# Nanobody substitutions against a DUF1540 domain-containing protein

The target was a DUF1540 domain-containing protein from unclassified Candidatus Epulonipiscium.

Target sequence: MPRLICNVDTCGHHYDSLCGLNSIGITGSSATTDSETKCSNFITYAGASNSMTGGSLNLDVQCQAVNCTHNERQKCQADFISIAGINAFTESDTECSGFCPK

Starting nanobody, numbered sequentially along the chain: QVQLQESGGGLVQPGGSLRLSCIASGRVSDDAVIGWFRQVPGKERTFVSGIRWSNGTTYYVNSVKGRFTISRDRAKNTVYLQMNSLKPEDTAVYYCAALYEDDDELYWGQGTQVTVSS

All structures and binding outcomes described here were predicted computationally, and none was measured.

## Y59→E/Y100→F

The starting nanobody served as the first template, the design to beat. Its Y59, in CDR2, hydrogen-bonded to the target's R3 and rested against D79 and F80. Its Y100, in CDR3, only grazed the target's L57.

The two substitutions were predicted to destabilize the complex severely. The mutant had no reliable pose, so its contacts were unknown. Glutamate may have hurt by replacing an aromatic ring with a negative charge near the target's D79.

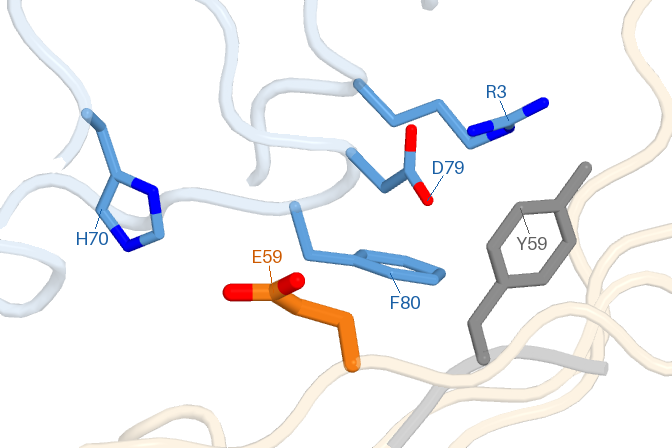
Y59→E near the target's R3, H70, D79 and F80, with the old side chain gray, the new one orange and target residues blue. Only one of the repeated predictions is pictured each time, with dashes for its possible hydrogen bonds; the text goes by what most predictions agree on, which may be fewer bonds.

## Y59→T/Y100→S

This mutant replaced the same two binder tyrosines with small polar residues, shortening the side chains facing the target's F80 and L57.

The prediction was a large loss of affinity, again without a trustworthy pose. Threonine keeps a hydroxyl but probably could not cover F80 as a ring does, though serine may share the blame.

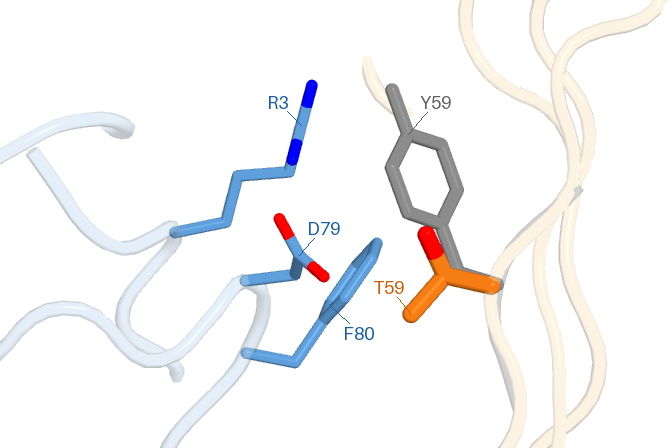
Y59→T, laid onto the template's pose, with the target's R3, D79 and F80.

## Y59→H

Here the binder's Y59, which touched the target's R3, D79 and F80, changed alone.

The mutant's predicted affinity sank below the template's. Histidine still lay against D79 and F80, but hydrogen-bonded to D79 instead of R3. A smaller, more polar ring was apparently an imperfect stand-in for tyrosine.

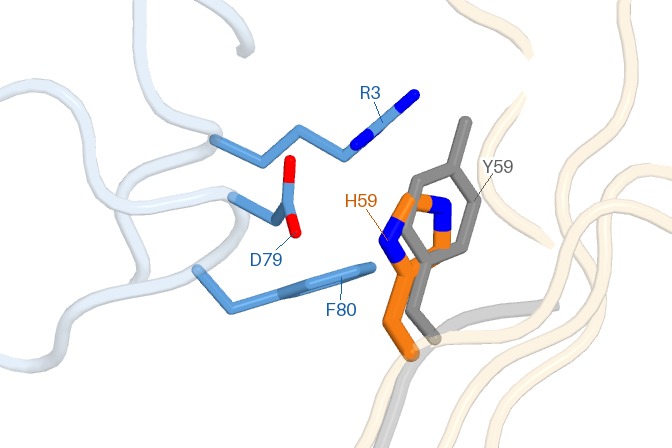
Y59→H beside the target's R3, D79 and F80.

## L99→M/L106→F

Both binder leucines belonged to CDR3. L99 nestled against the target's R3, L57 and F80, while L106 touched I5.

Against the template, this mutant was expected to bind far more weakly. No dependable pose emerged. Both replacements were hydrophobic, which suggests that shape mattered at one or both positions.

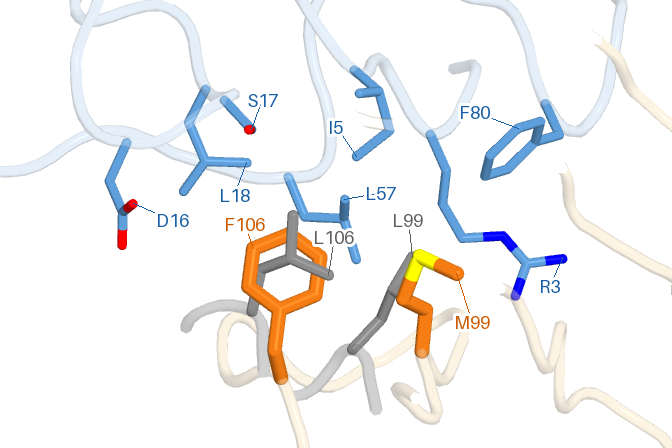
L99→M/L106→F among target residues including R3, I5, L18, L57 and F80.

## E101→D

The binder's E101, in CDR3, formed a salt bridge with the target's R3 and leaned on both R3 and L57.

Shortening it produced essentially unaltered binding in the prediction. Aspartate lost L57 but kept the packing and salt bridge with R3, which seemed sufficient here. The template kept its glutamate.

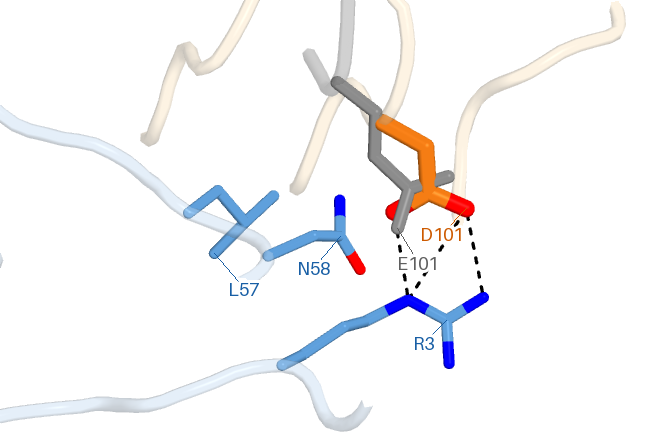
E101→D with the target's R3, L57 and N58.

## Y100→L/D104→G

The binder's Y100 brushed the target's L57. Further along CDR3, D104 sat against the target's S56 and hydrogen-bonded to the backbone of L57.

With these substitutions, the modelled binder held the target less firmly, and its pose was uncertain. Glycine removes a side chain and loosens the backbone, either of which could have unsettled the loop, but its effect was not isolated.

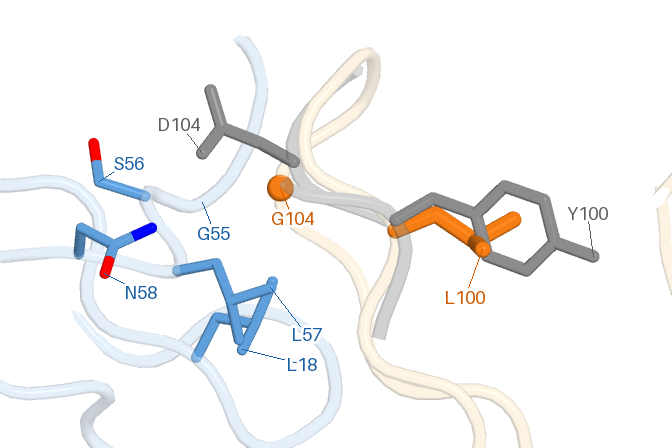
Y100→L/D104→G, laid onto the template's pose, near the target's L18 and G55 through N58.

## V33→I/E105→R

The binder's V33, in CDR1, barely reached the target's R3 and F80. Its E105, in CDR3, was in marginal contact with the target's L57.

This pair was predicted to stabilize the complex, and the mutant became the template. Isoleucine, one carbon larger than valine, packed against both R3 and F80, while R105 made no consistent target contact. Filling that small gap is the likelier explanation, although the charge reversal could have helped indirectly.

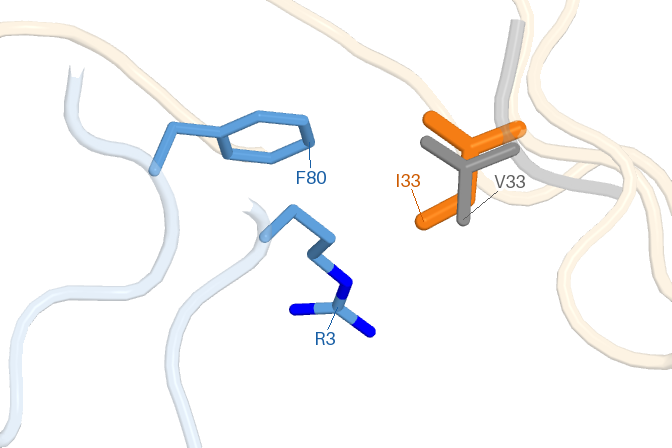
V33→I next to the target's R3 and F80.

## L99→V/Y100→A

In the new template, the binder's L99 lay against the target's L57 and F80, and Y100 still skimmed L57.

The computed result was a loss of affinity. V99 kept L57 but lost F80, and A100 only grazed R3 and L57. The binder also shifted: its framework gained hydrogen bonds to the target's H14 and N87 while giving up contacts with N7 and A84. Valine was probably too short to span the hydrophobic patch.

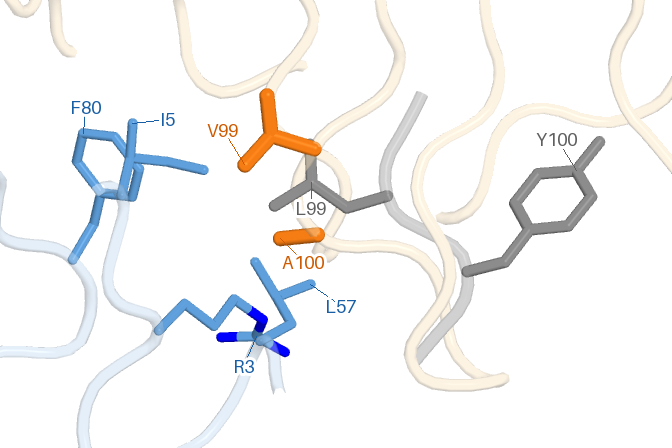
L99→V/Y100→A with the target's R3, I5, L57 and F80.

## Y59→R/L106→F

The binder's Y59 now rested on the target's D79 and F80, and L106 lightly touched I5, S17 and L18.

This mutant's predicted affinity fell far below the template's, with no credible pose. Arginine might have paired with D79, but it also brought positive charge toward the target's R3. Phenylalanine, present in an earlier losing pair, was equally suspect.

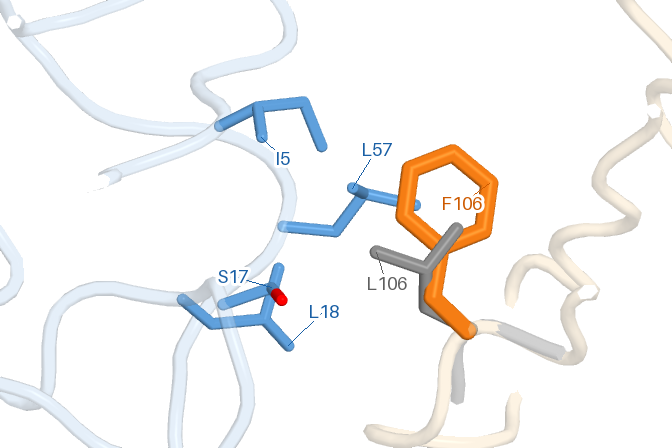
L106→F, laid onto the template's pose, with the target's I5, S17, L18 and L57.

## E101→D again

In this template, the binder's E101 hydrogen-bonded to the target's N58, in addition to its R3 salt bridge and its packing on R3 and L57.

This time the mutant was predicted to bind more weakly than the template. Aspartate kept R3 but reached neither L57 nor N58. The once-neutral substitution probably cost more because glutamate now had an extra hydrogen bond to lose.

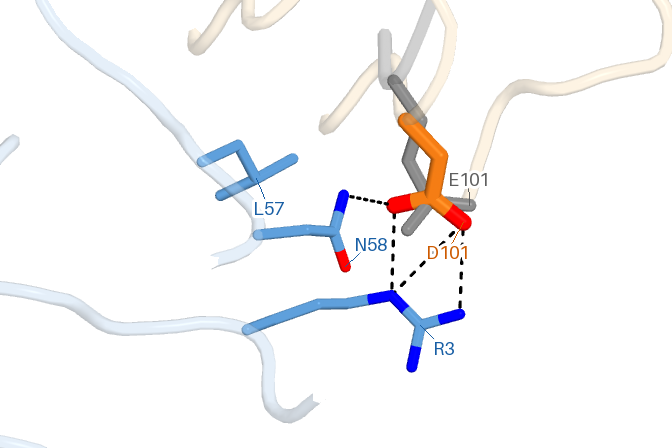
E101→D beside the target's R3, L57 and N58.

## R52→L/E101→D

The binder's R52, in CDR2, held a positive charge close to the target's R3. Its E101 engaged the target's R3, L57 and N58.

Together, the substitutions produced much tighter predicted binding, and both entered the template. L52 only brushed R3 and D79, and D101 only brushed R3 and N58. The pose shifted, bonding the backbone of the binder's D31 to the target's R3. In the framework, F37 met the target's S17 and E44 hydrogen-bonded to H14, while contacts with N7 and A84 were lost.

Since E101→D alone had hurt this same template, R52→L made the difference, most likely by relieving repulsion between the two arginines.

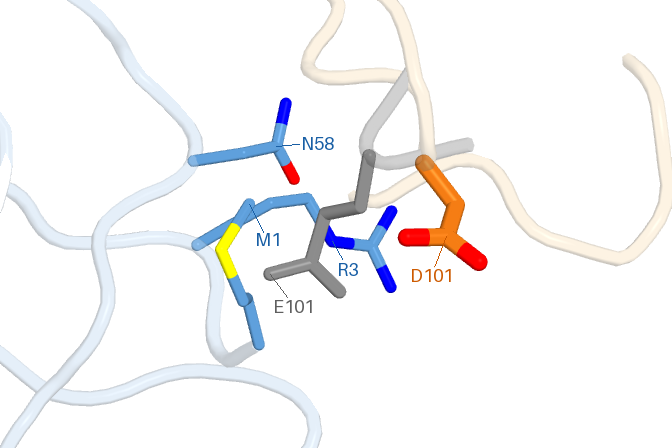
E101→D, with the old binder laid onto the new pose, near the target's M1, R3 and N58.

## A32→Y

The binder's A32, in CDR1, made only glancing contact with the target's R3.

With tyrosine there, the binder was predicted to hold the target more firmly, and this mutant became the template. Y32 itself still barely met R3, so its own contacts did not explain the gain. The binder's L52 now packed against the target's D79, hinting at an indirect effect on the neighboring loop.

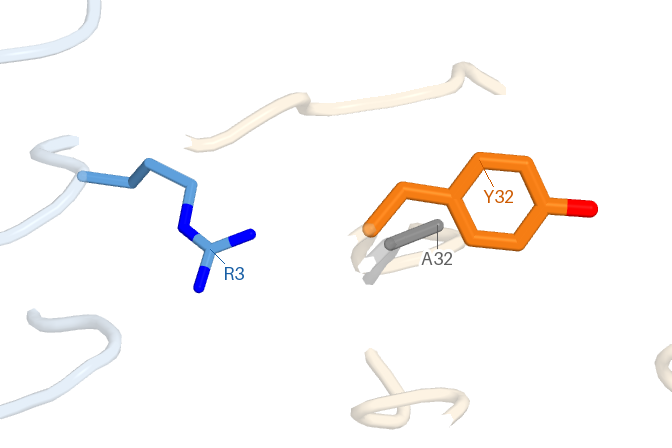
A32→Y near the target's R3.

## Y59→A/D104→G

The binder's Y59 covered the target's F80. Its D104 touched the target's S56, shared a backbone hydrogen bond with L57, and bonded to both the backbone and side chain of N58.

The pair was predicted to destabilize the complex greatly. A59 still touched F80, but G104 lost all those contacts and merely grazed the target's L18. The binder moved, picking up polar contacts with the target's D34 and E95 while losing hydrogen bonds to R3 and D16. Dismantling the network around D104 probably contributed.

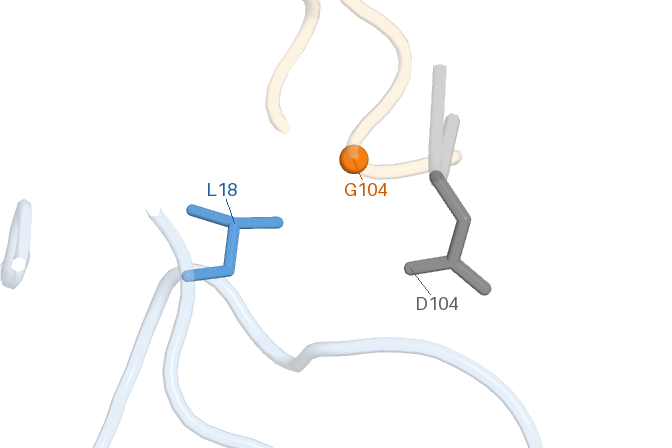
D104→G, with the old binder laid onto the new pose, near the target's L18.

## D101→Q/D104→T

The binder's D101 leaned on the target's R3, while D104 gripped the target's loop from S56 to N58.

The predicted outcome was a drop in affinity. Q101 still packed on R3, but T104 kept only the backbone bond to L57, and the binder's L52 lost the target's D79. Threonine apparently could not reproduce aspartate's bonds to N58, and removing two negative charges near R3 and its surroundings may also have mattered.

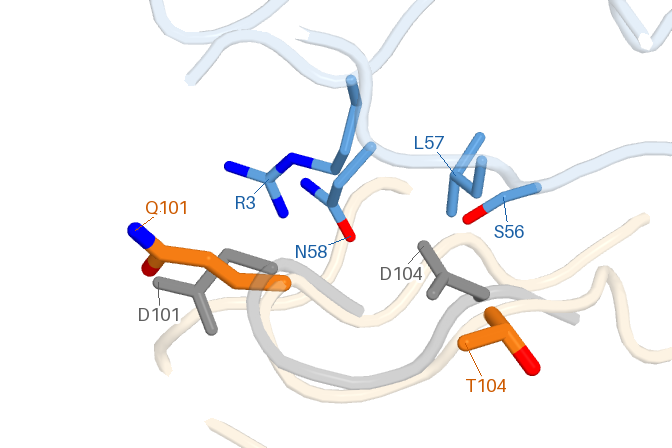
D101→Q/D104→T with the target's R3, S56, L57 and N58.

## Y59→W/L106→W

The binder's Y59 lay on the target's F80, and L106 now fitted against I5, L18 and L57.

The double tryptophan mutant's computed affinity dropped far below the template's, and no reliable pose was found. The large rings plausibly crowded one or both sites.

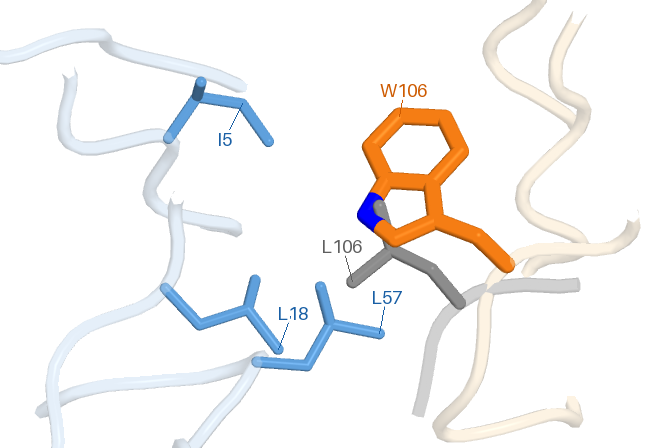
L106→W among the target's I5, L18 and L57.

## D31→I/L99→R

The binder's D31, in CDR1, and its L99 both hydrogen-bonded to the target's R3 through their backbones. L99 also packed against the target's I5, L57 and F80.

Compared with the template, this mutant was expected to bind much more weakly. Its pose was unresolved, but arginine would have put a charge into a hydrophobic patch beside the like-charged R3. Losing the acidic D31 may have compounded that.

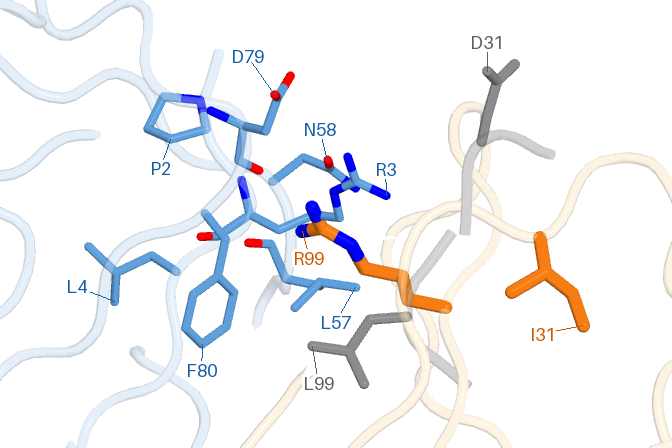
D31→I/L99→R, laid onto the template's pose, near target residues including R3, L57 and F80.

## L99→S/D104→P

This mutant changed the binder's L99, seated on the target's I5, L57 and F80, along with D104, which held S56 through N58.

The result was far weaker predicted binding. S99 retained just its backbone bond to R3, and P104 just its backbone bond to L57. The binder's D101 and D103 also lost the target's R3 and N58, respectively. Backbone bonds evidently could not compensate for the missing side-chain contacts.

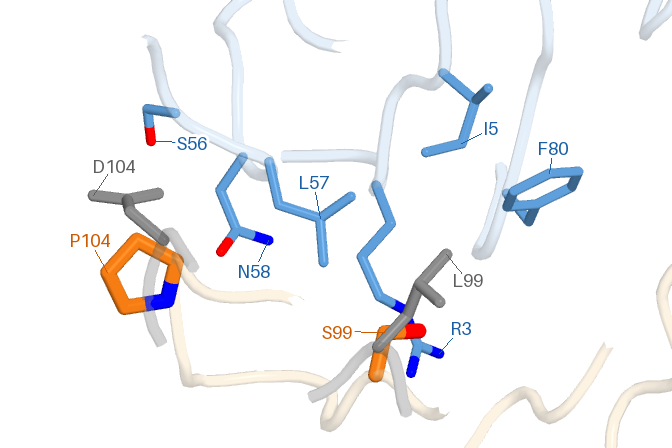
L99→S/D104→P with the target's R3, I5, S56, L57, N58 and F80.

## The final design and the target's preferences

The best design carried A32→Y/V33→I/R52→L/E101→D/E105→R. It was predicted to bind far better than the starting nanobody, with a confidently modelled interface.

Final sequence: QVQLQESGGGLVQPGGSLRLSCIASGRVSDDYIIGWFRQVPGKERTFVSGILWSNGTTYYVNSVKGRFTISRDRAKNTVYLQMNSLKPEDTAVYYCAALYDDDDRLYWGQGTQVTVSS

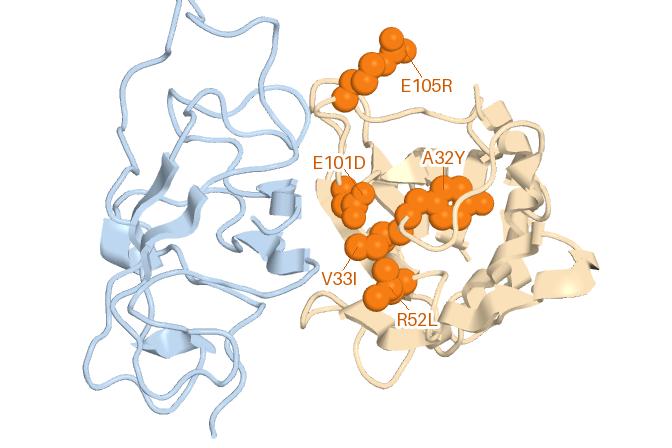
The final complex, with the target pale blue, the binder pale orange and side chains that differ from the start as orange spheres.

The predictions favored close hydrophobic packing over the target's I5, L57 and F80. The binder's L99 spanned all three, supported by I33, Y59, L106 and framework residues F37 and F47. Every mutant that replaced L99, Y59 or L106 fared worse, whether the newcomer was smaller, larger or charged, although only Y59→H was tested alone.

Around the target's R3, the predictions favored leucine over arginine at binder position 52, backbone hydrogen bonds from D31 and L99, and tyrosine at 32, whose benefit seemed indirect. Position 101 stayed acidic in every template, but aspartate showed no advantage by itself.

At the edges, the predictions favored keeping the binder's D104 against the target's S56 to N58 loop, while framework residues E44 and R45, never varied, engaged the target's H14, D16 and S17. The changes to avoid appeared to be positive charge facing R3, aromatic bulk at 106, short or polar side chains at 99, and anything that strips the hydrogen bonds from 104.